Substitutions in a nanobody designed against an Actinomadura DUF937 protein

The target was a DUF937 domain-containing protein from Actinomadura.

Target sequence: MAEIKTTELGQMLVELARAGLADQVGSWISDDTDNSPVTGEQLRSALPEEVLREAAEEAGMTVEELADQLARELPTIADALTPGGELPGGD

Starting nanobody, numbered sequentially like the target: QVQLQESGGGLVQAGGSLRLSCAASGTELSDYNVGWYRQAPGKQREWVAGIGPLGTIVYADFVKGRFTISRDNAKNTVFLQMNSLKPEDTAVYYCNRKLGKSRRSPSPWGKGTQVTVSS

Here is the predicted structure of the unmutated complex.
């Protein structure tokens, strides 16, 4: 099982935005727009490989499997966590 | 007609445990991101834990390993096992499901289940 804390999710969303996926992350957080998708490959390219590898080992998955699962679930998770349009995990 | 019903709350001493249930009818919870939220008097409702259809789990940082979310698809129910309870966990707890933007697939909030943790 892939388990994430809200601050880790917030940090992940910031890293994705900085890596060229800001429009996608913005769509997940905004109440006004449909969620724009990402792929597992985009997540693997945008996130630190070491972080993904460690998370995949804890979840009992390959890095590819974890990234594909997150790509499918992150938009809905981010939307559910940001009912006011704010990133999770901020102070 | 979709209905989510929270149960399992109660009065417990600090350090105690409770198991909350979110039972659904009119929908398959396995298709949704299902989240537990809580609201204390005078505060905004806040995320506690959620579980996605592919099994991704997100916990609020204050959980710190004390709560465990799980899903039993055969019972169409999501659980929140709460251990090591603290007085600050006192709140009404709600479950809700989400498939996409809240405006596109809104589920009304239920009555919730009261959790009261005495010191």

Every structure and binding outcome here came from prediction, and none was measured.

The first trial, N33L+L54P, left predicted affinity about the same. In the binder's CDR1, leucine lay against the target's helical T76 and I77, as asparagine had. In CDR2, proline still touched target Q69 and E73 but lost R72 and the backbone hydrogen bonds of L54, consistent with proline lacking an amide hydrogen. A new backbone bond from binder S102 to target D79 may have compensated. The starting sequence remained the working design.

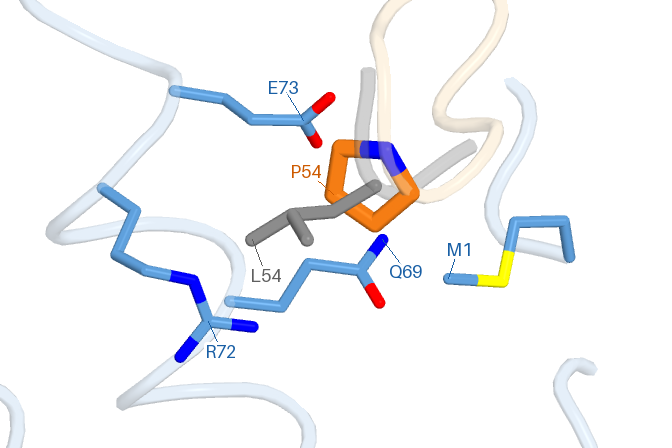
L54P near target Q69, R72 and E73, with the old side chain gray, the new one orange and target residues blue. The close-ups each come from a single predicted structure, whose polar contacts are dashed; the text follows the consensus of the predictions, so the two can differ.

The next trial, T56H, brought a large predicted loss. Binder T56, in CDR2, had hydrogen-bonded to target Q69 and E73 while resting against E73 and I77. With histidine, the complex could not be modelled reliably, so its contacts were unknown. The ring was probably too bulky for a site that suited threonine's small hydroxyl and methyl groups.

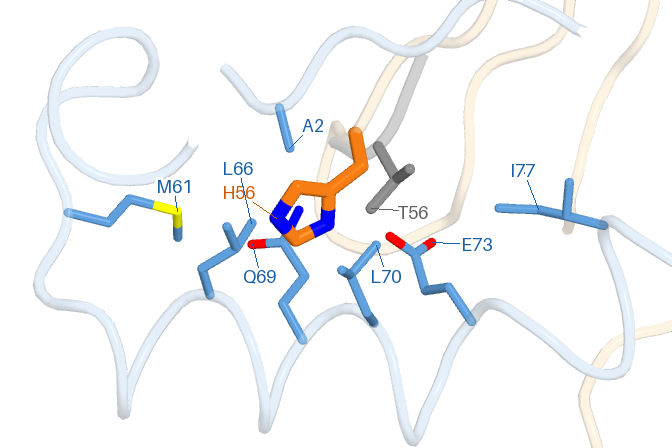
T56H laid onto the earlier design's pose, among target residues including Q69, L70, E73 and I77.

With P53V, the design ranked worse. The binder's CDR2 proline had only grazed target E73, whereas valine made a backbone hydrogen bond to it. Binder Y59 also gained a bond to target T6, while binder K98 lost touch with target A80. These shifts did not clearly explain the loss, and the added hydrogen bonds did not prevent it.

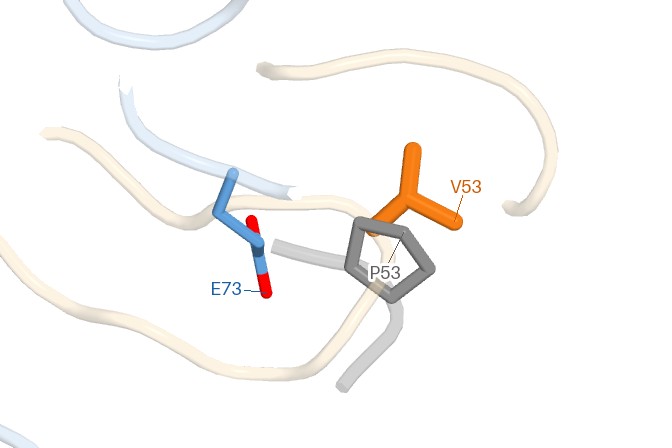
P53V beside target E73.

G52N+K101R scored far below the working design and gave no trustworthy model of the complex. Binder G52 had sat just within reach of target E73, perhaps with too little room for asparagine. In CDR3, binder K101 had hydrogen-bonded to target N35 and the backbone of S27, W28 and S30, an arrangement that may suit lysine's compact tip better than arginine's broad one. Either substitution could have been responsible.

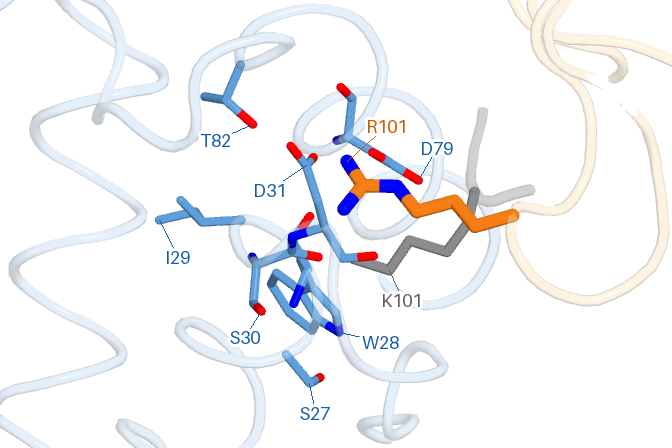
K101R laid onto the earlier design's pose, near target S27, W28, S30 and D79.

N33A made little difference to predicted affinity and was not kept. Alanine still met target T76 but no longer reached I77, and binder V58 shifted its contact from target I77 to L9. The asparagine amide therefore seemed dispensable in this design.

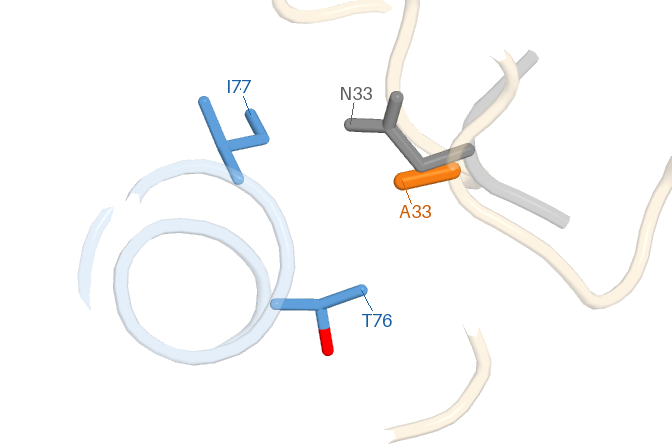
N33A next to target T76 and I77.

Predicted affinity increased with I57L. This CDR2 residue paired backbone to backbone with target A2 and I4, along the edge of the target's N-terminal strand. Leucine preserved the pairing and the contact with target E3 but let go of M1. Binder P53 settled against target E73, while binder T56 and V58 each lost some packing. The contacts offered no clear cause, though moving the side-chain branch away from the backbone may have eased the loop's fit. I57L entered the working design.

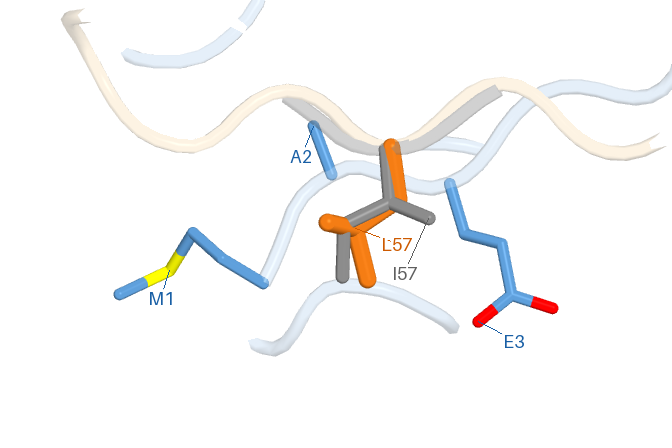
I57L alongside target M1, A2 and E3.

The CDR3 pair K98R+P106D ranked about level with the new working design. Binder K98 had lain against target D79 and hydrogen-bonded to the backbone of D79 and T82. Arginine instead formed a salt bridge with D79 and touched A80, apparently an even trade. Neither residue at binder position 106 engaged the target consistently, and the pair was dropped.

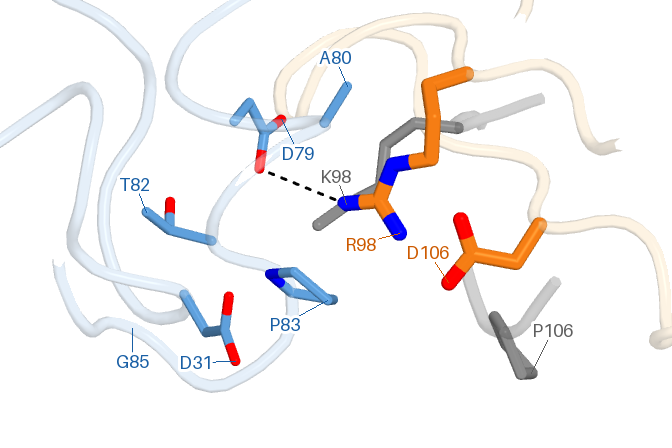
K98R+P106D, with nearby target residues including D79, A80 and T82.

G55T+Y59I, both in CDR2, produced a predicted loss. Isoleucine retained the tyrosine's backbone pairing with target I4 and T6 and its contact with E3. At binder position 55, threonine touched target M1 but gave up glycine's backbone bond to E73, and binder K98 lost its hold on target D79. Glycine permits backbone angles that threonine resists, so strain in the turn was plausible, although Y59I could also have contributed.

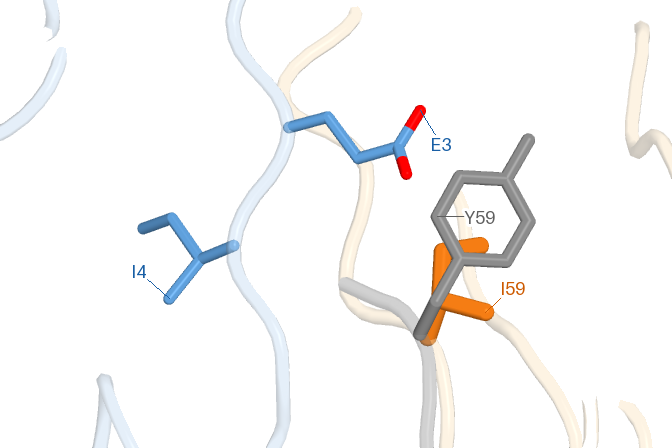
Y59I beside target E3 and I4.

Predicted affinity decreased sharply with L54A+K98G. Binder L54 had spanned target Q69, R72 and E73, whereas alanine reached only E73. Glycine at 98 made no lasting contact, forfeiting the lysine's bonds to target D79 and T82. Binder K101 also lost its bonds to target S27 and W28, and framework Y37 its bond to target A80. Thinning two parts of the interface at once probably explained the drop, but their shares could not be separated.

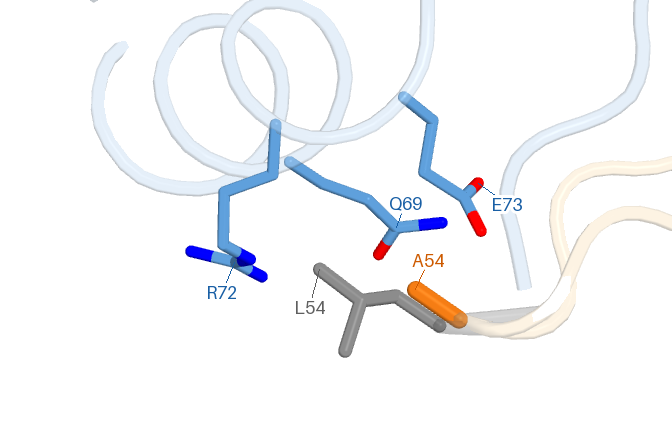
L54A facing target Q69, R72 and E73.

T56I+Y59A ranked far worse, and the binder could not be placed with confidence. Isoleucine lacked the hydroxyl that binder T56 could offer target Q69 and E73, while alanine removed the ring that binder Y59 had laid against target E3. Alanine could in principle still pair through its backbone, so, given the earlier histidine result, position 56 was the likelier culprit.

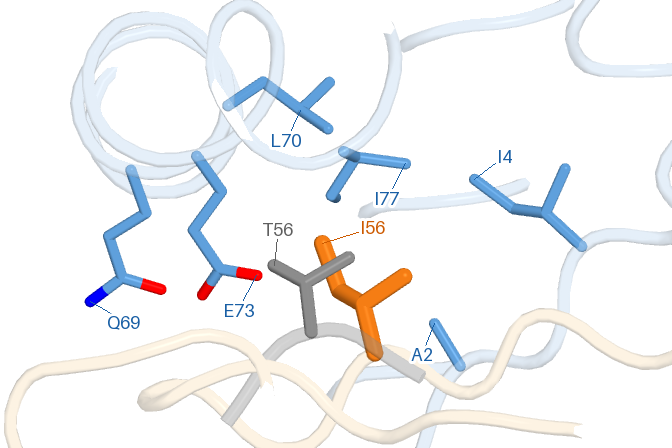
T56I among target residues including Q69, L70, E73 and I77.

G52A+L99A gave a predicted gain. Where binder G52 had hardly met target E73, alanine fitted against both E73 and I77, although binder P53 eased away from E73. Position 99, in CDR3, had no stable target contact before or after. A methyl group filling a small gap beside the helix was the simplest explanation, though it was not tested alone. Both substitutions were carried forward.

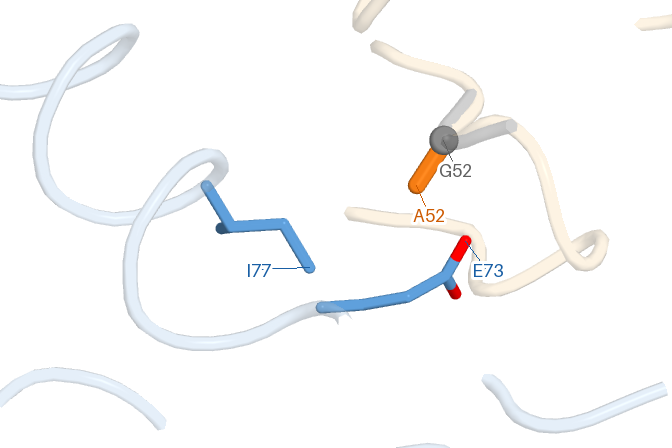
G52A next to target E73 and I77.

N33L+S102L scored above that design and replaced it. Binder N33 had by then been hydrogen-bonding to target T76, and leucine gave up that bonding while keeping a nonpolar face against T76 and I77. Binder S102 had only brushed target D31, and leucine there found no regular partner. Binder K101 gained contact with target N35, while binder A52 and D61 lost contacts with target I77 and T6, respectively. Leucine plausibly suited the greasy patch on the helix, but N33L had also been part of the neutral first trial, so the credit remained uncertain.

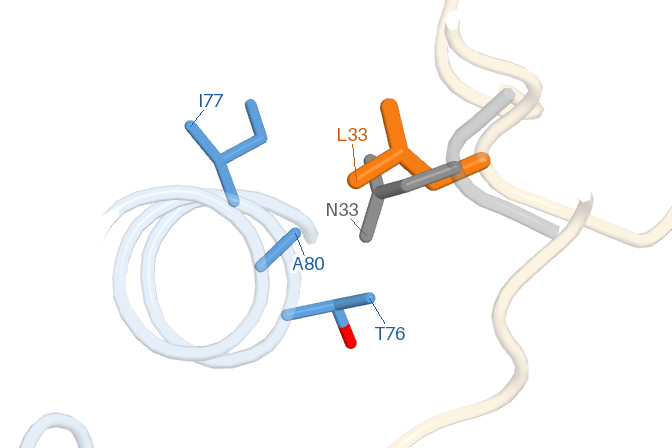
N33L near target T76, I77 and A80.

With G100S, predicted affinity was essentially unchanged. The binder's CDR3 glycine had skimmed target T76 and D79, serine made no persistent contact, and binder K101 lost its packing against target N35. The position seemed peripheral, and the working design kept glycine.

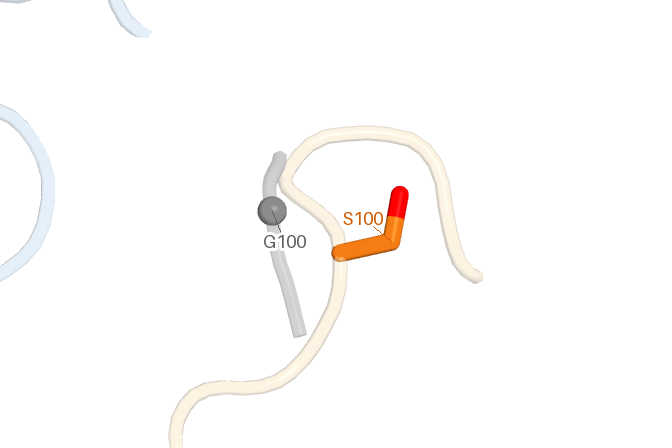
G100S with the old binder laid onto the new pose and no target residue close enough to be drawn.

A large predicted loss followed L33G+G55S. Without its side chain, binder position 33 lost target I77 and scarcely reached T76. Serine at 55 remained, like glycine, at the fringe of target M1, A2, Q69 and E73. Small gains at binder W47, A52 and D61 did not make up the difference. Uncovering the helix patch may have been costly, as may replacing the turn's glycine, which had also accompanied an earlier loss.

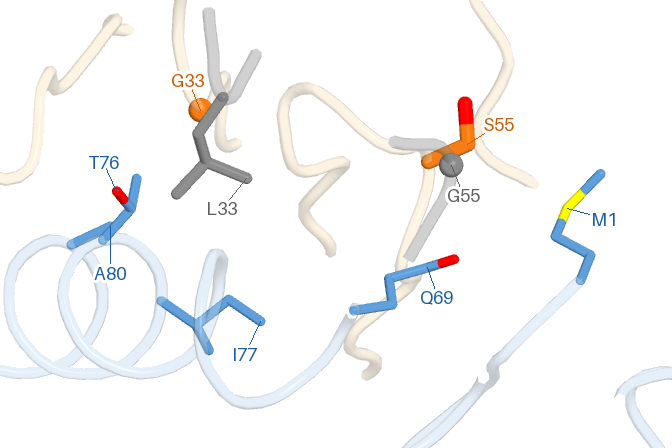
L33G+G55S, with target M1, Q69, T76, I77 and A80.

P53D scored about even with the working design and was set aside. It replaced a proline that only just reached target E73 with a negative charge close to that glutamate. Any repulsion may have been offset as binder A52 regained target I77 and binder G55 formed a backbone bond to E73. Binder T56 meanwhile traded its contact with target I77 for one with A2.

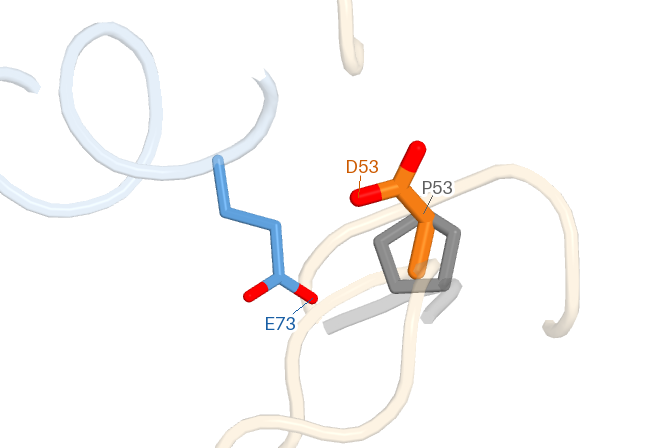
P53D near target E73.

K98A also left the ranking much as it was. The binder lysine had formed a salt bridge with target D79 and lain across T76, D79 and A80, while alanine kept only a faint contact with A80. Binder K101 adjusted, gaining contact with target D34 and a backbone bond to D79 but losing its bond to W28. The salt bridge thus appeared expendable, hinting that the earlier L54A+K98G loss owed more to L54A or to glycine's flexibility. The working design retained K98.

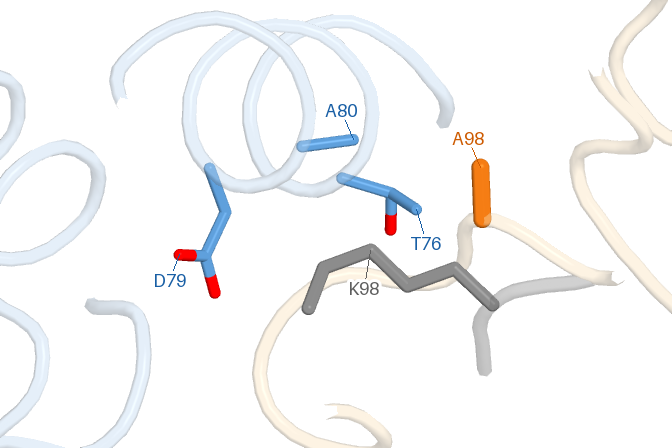
K98A facing target T76, D79 and A80.

L33I+L54W led to a steep decrease in predicted affinity. Isoleucine still met target T76 and I77, and tryptophan still covered Q69, R72 and E73, losing only the backbone bond to Q69. Binder Y37, W47 and G55 even gained contacts. These changes did not account for so large a loss, though the bulky ring or isoleucine's different branching may have fitted poorly.

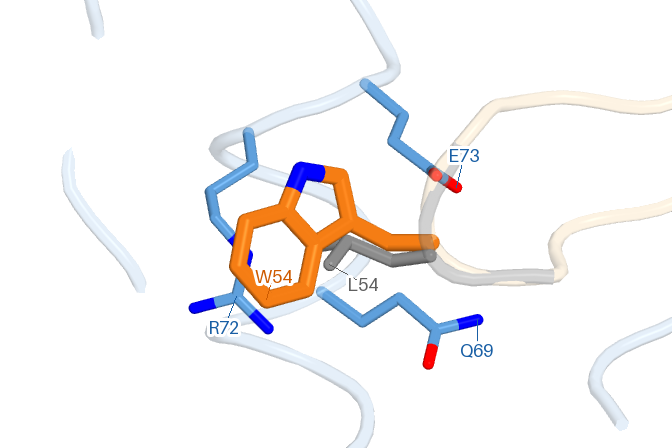
L54W against target Q69, R72 and E73.

The best design overall carried N33L+G52A+I57L+L99A+S102L. It ranked far better than the start, and its interface was predicted with confidence.

Final nanobody: QVQLQESGGGLVQAGGSLRLSCAASGTELSDYLVGWYRQAPGKQREWVAGIAPLGTLVYADFVKGRFTISRDNAKNTVFLQMNSLKPEDTAVYYCNRKAGKLRRSPSPWGKGTQVTVSS

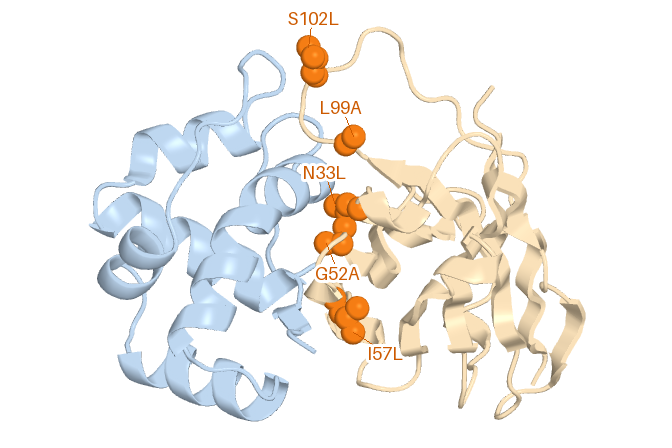
The final complex, with the target pale blue, the binder pale orange and side chains that differ from the start as orange spheres.

The predictions favored a binder that held the target's N-terminal strand, the helical face from Q69 to L81, and the region from S27 to N35. Along the strand, binder L57 and Y59 paired through their backbones with target A2, I4 and T6, with leucine preferred to isoleucine at 57, and framework D61 hydrogen-bonded to target T7. On the helical face, the favored set was a small polar threonine at binder position 56 for target Q69 and E73, alanine at 52, and leucines at 33 and 54, supported by binder W47 and V58 against target L81. In CDR3, K101 offered a positive charge to target D79 and hydrogen bonds to N35 and the backbone around S27 to T33, whereas binder positions 98 and 100 tolerated the single substitutions tried.

The clearest things to avoid were histidine at binder position 56 and valine at 53. On weaker evidence from paired substitutions, the predictions also disfavored isoleucine at 56, replacing G55, Y59 or K101, asparagine at 52, alanine or tryptophan at 54, glycine or isoleucine at 33, and glycine at 98. Overall, they favored modest nonpolar side chains fitted around the existing hydrogen bonds, and extra contacts alone were no guarantee of a predicted gain.